The site on this target posed a mixed chemical problem: a binder had to cover exposed tyrosine and proline side chains while satisfying the lysines, glutamates and polar strand around them. The target was single-stranded DNA-binding protein from Gammaproteobacteria, and the binder was a 92-residue minibinder.

Target sequence: MDIQVEIESNEVTIKSGNSARTGKPYQIREQKAYVTLPGQKYPQNIKVTLDDNAAPYAPGLYTVGPDSFFVGRFEDLQMRLRLVPLAKQVVRAAS

Starting binder: SYLRDLRDAERRVRRGLRRLERAGNPREQVRFALSEYESMFIRYDKRRGVFRVVIARTFAGSFSAEVEVETTFDSADELISYVRIIVRLLQQ

Predicted starting complex, target first:
């Protein structure tokens, strides 16, 4: 439930090449992030793969959005991280 | 002293990372206390070119430790970015 993901930089790492299997070029766009799993005090280093034309995530705190889950070809539940900003409680500004 | 000040922590950790790189011995590690009961241990695997970071709960007078987090980094700069996150958490 309370999975926190921190994006520290909007820097994107691009991995590219040509598939030996298909001969087609491929490109993978990744951002570094830090996940804090439920019950853990400290985060772990992870990479978040961006959709082909998606803008990178801005620096900030996120959680796993519901769009991260989809039903695969064989009726199995699968996931690929789609981050949403953490909702903030309404608090009095500056007080 | 514990890692609590951002610039001091970055300086101390980077110095430790340089020592590990010079030594090149995968059994060599550096330790940074995060609190009375938690420490960050860092090793360098020169063959693979990675830093391994373990945060563990430690007990006085014992080599016994409970691993809380284990993660790796491909460069000192990435590890220092992680240290900044850890220090900010410790300041809360």

All structures here were predicted, and every verdict on binding was computed from them rather than measured.

The starting binder met the target's Lys41–Tyr42–Pro43 loop with strands 2 and 3, ran strand 4 alongside target Gln44 and Asn45, and laid helix 2 across target Tyr34, Pro43 and nearby charges. Each round edited the baseline, meaning the best design up to that point.

## Round 1: strand 3 and helix 2

Following Ile55→Thr, Tyr82→Arg, Arg84→Ala and Ile85→Leu, the complex showed impaired predicted binding. In the baseline, Ile55 had rested against target Tyr42, Tyr82 against target Tyr34 and Pro43, and Ile85 against target Glu6 and Tyr34, while Arg84 paired with target Glu8. Losing nonpolar cover and a salt bridge plausibly hurt, but the variant could not be placed reliably and no edit could be singled out. The baseline stood.

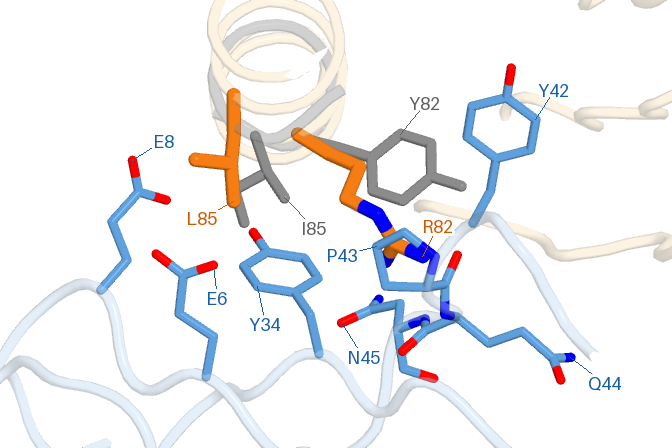
Tyr82→Arg and Ile85→Leu laid onto the earlier pose near target Glu6, Tyr34 and Pro43, with old side chains gray, new ones orange and target residues blue. Here and below, any dashes link polar atoms that lie close in one sampled model; only those that persist from model to model count as bonds in the text.

## Round 2: position 70

Introducing Glu70→Met into the binder kept its predicted affinity about the same. Both side chains on strand 4 only grazed target Gln44, which may explain the tolerance. Elsewhere, binder Phe73 gained contact with target Tyr34, while binder Arg84 and Ile85 lost contact with target Glu8 and Glu6, respectively. The edit was not kept.

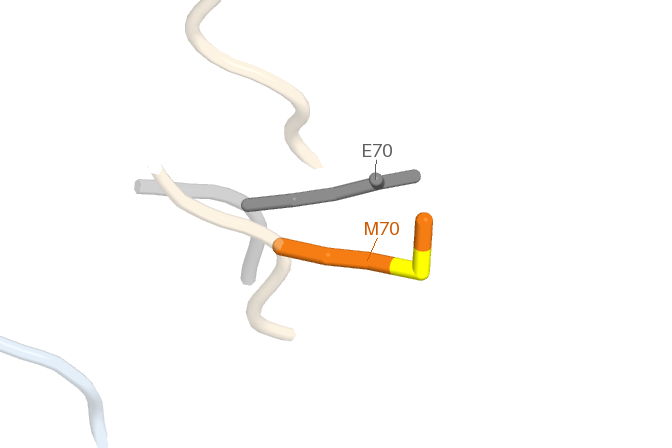
Glu70→Met, with no target residue near enough to draw.

## Round 3: position 68

Against the baseline, Glu68→Met won on predicted binding by a wide margin. The glutamate on strand 4 had hardly reached target Tyr42, whereas methionine lay against both Lys41 and Tyr42 of the target. Its flexible, nonpolar chain probably suited the ring and the hydrocarbon stem of the lysine. Binder Leu89 also gained contact with that tyrosine, and this design became the baseline.

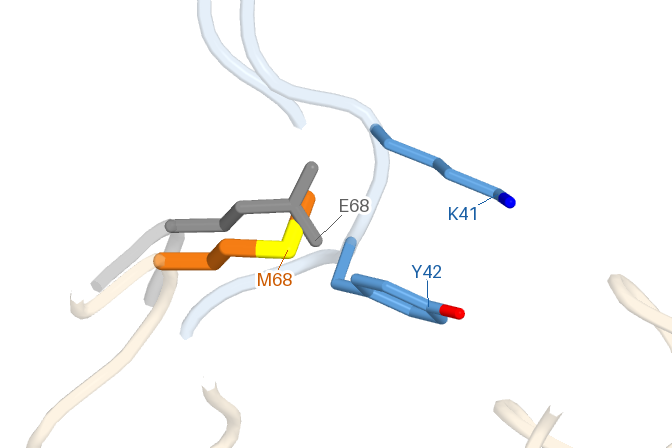
Glu68→Met beside target Lys41 and Tyr42.

## Round 4: strands 2 and 4 and helix 2

Following Glu38→Arg, Phe73→Trp, Glu78→Asp and Leu89→Gln, modelled binding was severely impaired. Glu38 had formed a salt bridge with target Lys41 and a hydrogen bond to target Tyr42, and Leu89 had touched both. Phe73 had met target Asn45, and Glu78 had paired with target Lys32. Arginine may have repelled the target's Lys41, but with four edits and no dependable pose this remained a guess. All were discarded.

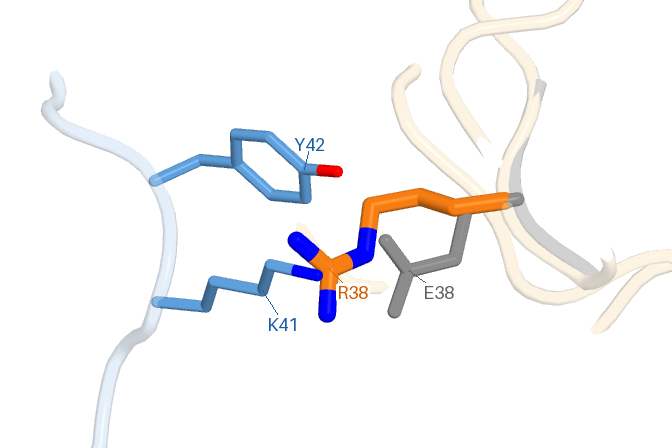
Glu38→Arg laid onto the earlier pose beside target Lys41 and Tyr42.

## Round 5: position 82

Introducing Tyr82→Leu sharply lowered the binder's predicted affinity. From helix 2, the tyrosine had covered target Tyr34 and Pro43 and hydrogen-bonded to that proline's backbone. The variant found no convincing pose and was dropped. Leucine lacks both the ring and the hydroxyl, so this single edit showed that the tyrosine mattered without revealing which feature counted more.

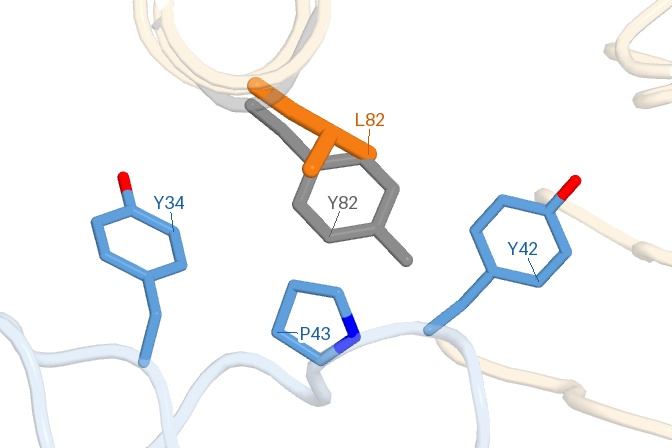
Tyr82→Leu laid onto the earlier pose near target Tyr34, Tyr42 and Pro43.

## Round 6: position 68 and helix 2

Against the baseline, Met68→Gln, Arg84→Asn, Ile85→Met and Arg88→Lys lost heavily on computed binding. Gln68 gave up target Lys41 and Tyr42 and merely brushed target Gln40. Arg84 had bridged to target Glu8, and Arg88 to target Glu6 and Glu8, but neither replacement held a steady contact, even though lysine kept the charge. Met85 retained target Tyr34 and exchanged target Glu6 for Pro43, while binder Ile86 and Leu89 each lost contact with part of the target loop. The lost packing and salt bridges probably both contributed, and the baseline stood.

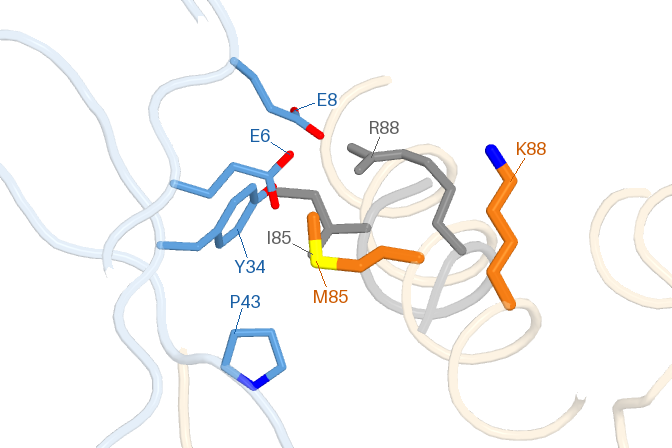
Ile85→Met and Arg88→Lys near target Glu6, Glu8, Tyr34 and Pro43.

## Round 7: strands 2 and 4

Following Glu38→Leu, Glu70→Gln and Thr72→Asp, the complex showed much weaker predicted binding. Leucine could not reproduce the polar bonds of Glu38 to target Lys41 and Tyr42. Thr72 had made a backbone hydrogen bond to target Asn45, which aspartate, a poor strand former, may have disturbed, while Glu70 had been peripheral. No reliable pose emerged to test these explanations, and the edits were dropped.

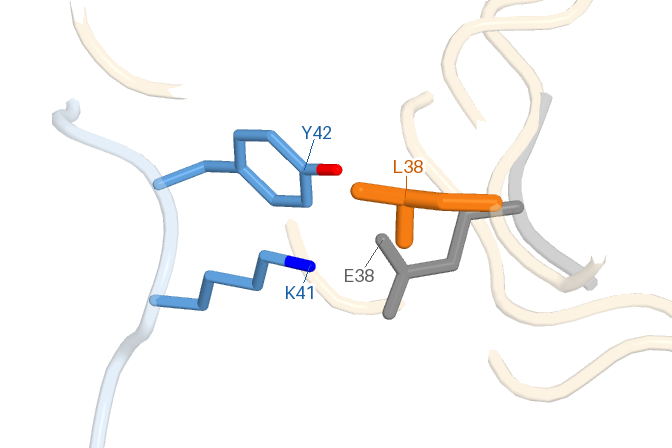
Glu38→Leu laid onto the earlier pose beside target Lys41 and Tyr42.

## Round 8: along helix 2

Introducing Tyr82→Phe, Ile85→Gly, Leu89→Glu and Leu90→Ile greatly lowered the expected affinity. Phenylalanine lacked the hydroxyl for bonding to target Pro43, and glycine removed a side chain that had touched target Glu6 and Tyr34. Leu89 and Leu90, both formerly against target Tyr42, became charged and differently branched, respectively. A less stable, less hydrophobic helix was a plausible cause, though the variant's placement was uncertain. Nothing was carried forward.

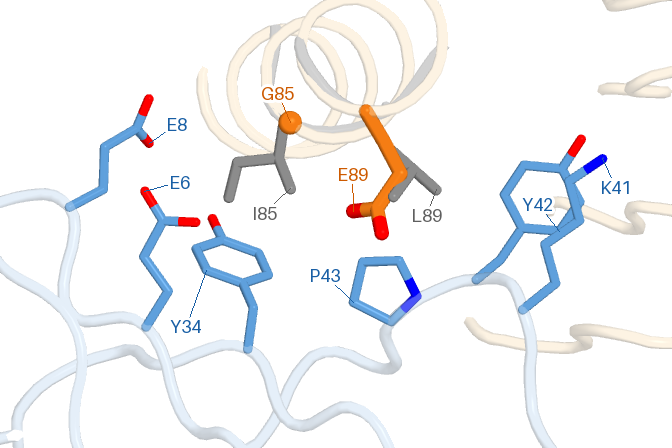
Leu89→Glu and Ile85→Gly laid onto the earlier pose near target Glu6, Tyr34, Lys41 and Tyr42.

## Round 9: strand 4 and helix 2

Against the baseline, Glu70→Ala, Phe73→Tyr, Arg84→Gly and Leu90→Val were predicted to lose badly on binding. Glu70 had made little contact, but Phe73 had leaned on target Asn45, Arg84 had paired with target Glu8, and Leu90 had reached target Tyr42. Glycine may have loosened the helix, and valine may have fallen short of the ring. Without a trustworthy pose the cause stayed open, and the baseline remained.

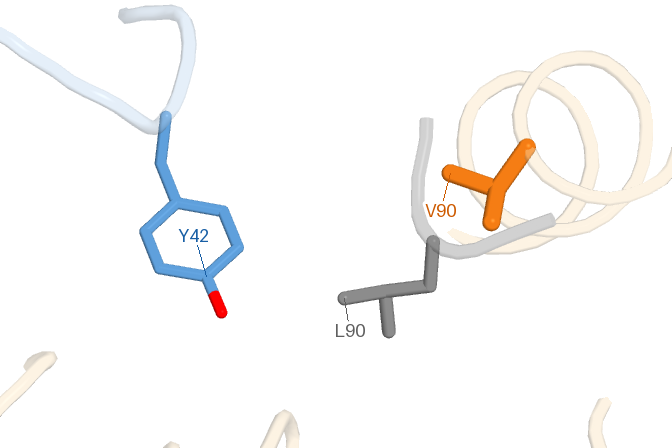
Leu90→Val laid onto the earlier pose beside target Tyr42.

## Round 10: positions 38, 68 and 81

Following Glu38→Asp, Met68→Glu and Ser81→Thr, the complex showed improved predicted binding. Asp38 preserved the salt bridge to target Lys41 and the hydrogen bond to target Tyr42. On helix 2, Thr81 traded serine's hydrogen bond to target Glu8 for packing against target Glu8 and Tyr34, perhaps through its extra methyl group.

Glu68 still touched target Tyr42 but no longer packed against target Lys41, and binder Leu90 lost its contact with the tyrosine. The other edits may have outweighed the loss of a previously helpful methionine, but neither was tested alone. All three entered the baseline.

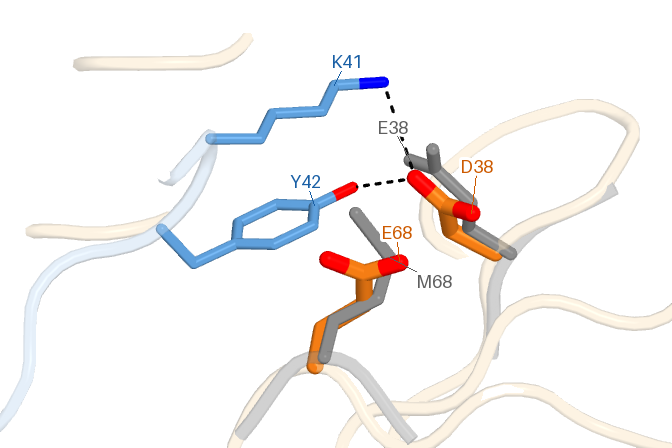
Glu38→Asp and Met68→Glu beside target Lys41 and Tyr42.

## Round 11: position 71

Introducing Thr71→Ser left the modelled affinity roughly unchanged. Serine kept the hydrogen bonds from strand 4 to target Gln44 and Asn45 but lost the packing against the latter, suggesting that threonine's methyl was dispensable. Binder Glu70 gained a backbone hydrogen bond to target Gln44, and binder Glu68 lost its packing against target Tyr42. The baseline kept threonine.

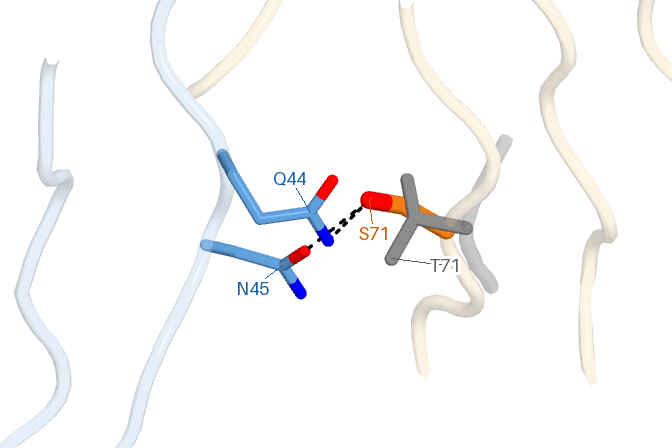
Thr71→Ser beside target Gln44 and Asn45.

## Round 12: position 78

Against the baseline, Glu78→Gln lost by a large margin on predicted binding. The glutamate on helix 2 had lain against target Lys32 in a salt bridge, and the variant could not be positioned with confidence. Because glutamine is nearly the same size but neutral, the charge was probably what mattered. Glu78 stayed.

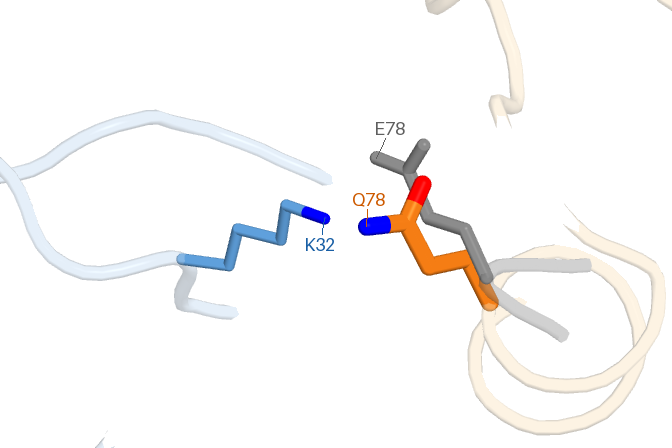
Glu78→Gln laid onto the earlier pose beside target Lys32.

## Round 13: four scattered positions

Following Ser35→Ala, Ala60→Glu, Thr71→Ser and Leu89→Ile, computed binding improved. Ala35 on strand 1 came just within reach of target Lys41 and Tyr42, while loop position 60 had no lasting contact before or after. Ser71 kept a hydrogen bond to target Asn45 but not Gln44, and position 89 shifted from target Tyr42 to Pro43.

Binder Arg57 newly settled against target Lys41 and Tyr42, and binder Glu68 moved its packing from target Tyr42 to Gln40. The gain may have come from this rearranged fit around the loop, with no single edit clearly responsible. All four were carried forward.

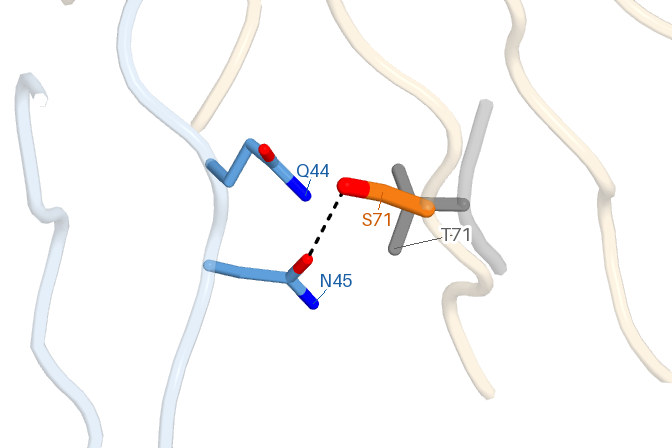
Thr71→Ser with target Gln44 and Asn45.

## Round 14: position 69

Introducing Val69→Arg lowered the predicted affinity. Valine on strand 4 had sat against target Tyr42, whereas arginine made a backbone hydrogen bond to target Gln44. Neighbouring Glu68 lost its contact with target Gln40 and its hydrogen bonds to the backbone of target Lys41 and Tyr42. The new bond apparently did not repay these losses, and valine was retained.

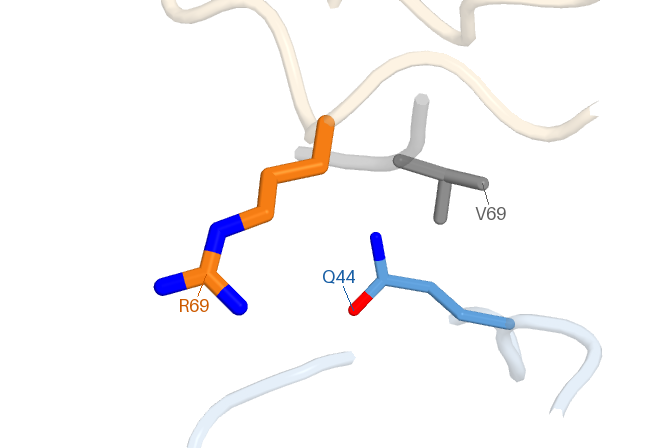
Val69→Arg near target Gln44, with the old binder laid onto the new pose.

## Round 15: position 90

Against the baseline, Leu90→Gln was predicted to lose on binding. In the baseline, this leucine on helix 2 was again in contact with target Tyr42, which the polar glutamine only skimmed. Binder Glu68 shifted from target Gln40 back onto that tyrosine, and binder Arg57 lost its packing against the target loop. The ring seemed to prefer a nonpolar neighbour here, and leucine stayed.

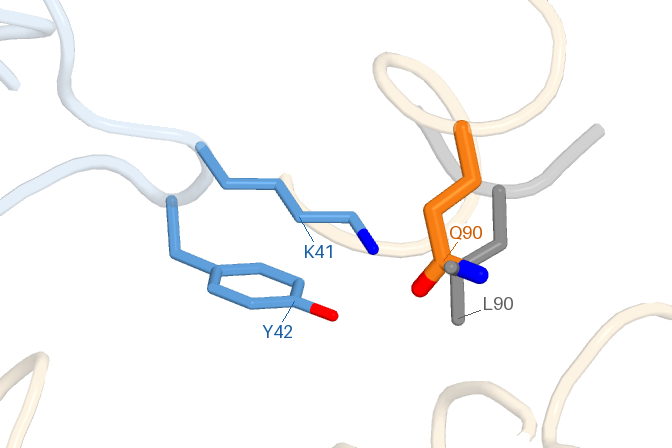
Leu90→Gln near target Lys41 and Tyr42.

## Round 16: position 71 again

Following Ser71→Glu, the complex showed strongly impaired predicted binding. Where serine had hydrogen-bonded to target Asn45, glutamate packed against target Gln44 and Asn45 and hydrogen-bonded to the latter, including its backbone. However, binder Thr72 lost its own backbone hydrogen bond to that asparagine. The longer, charged side chain may have disrupted strand pairing at a cost that its added contacts could not cover. The edit was rejected.

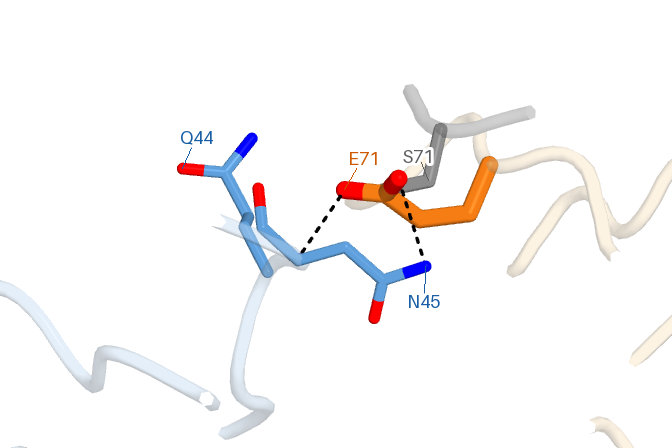
Ser71→Glu beside target Gln44 and Asn45.

## What the predictions favored

The best design came from round 13 and was predicted to bind far better than the start, with a confidently modelled interface. It carried Ser35→Ala, Glu38→Asp, Ala60→Glu, Thr71→Ser, Ser81→Thr and Leu89→Ile.

Final binder: SYLRDLRDAERRVRRGLRRLERAGNPREQVRFALAEYDSMFIRYDKRRGVFRVVIARTFEGSFSAEVEVESTFDSADELITYVRIIVRILQQ

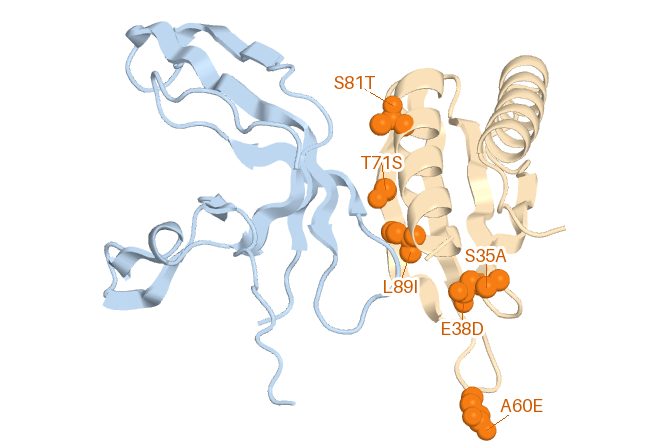
The whole final complex, with the target pale blue, the binder pale orange and side chains that differ from the start as orange spheres.

The predictions favored a nonpolar centre bordered by matched charges. Single edits gave strong support to binder Tyr82 over target Tyr34 and Pro43, and to an acid at binder position 78 facing target Lys32. They also supported nonpolar side chains at binder positions 69 and 90 around target Tyr42. The binder's isoleucines at 55, 85, 86 and 89 filled out this surface. An acid at binder position 38 for target Lys41, and binder Arg88 for target Glu6, also appeared useful, though that evidence came only from combined edits.

On the binder's strand 4, the predictions favored serine or threonine at position 71 and an intact backbone bond from Thr72 to target Asn45. Methionine at binder position 68 helped greatly as a single edit, yet the best design used glutamate there, bonded to the target loop's backbone. The changes to avoid were neutralizing Glu78, replacing Tyr82 with leucine, placing polar or charged side chains at 69 or 90, and crowding position 71 with a long acid.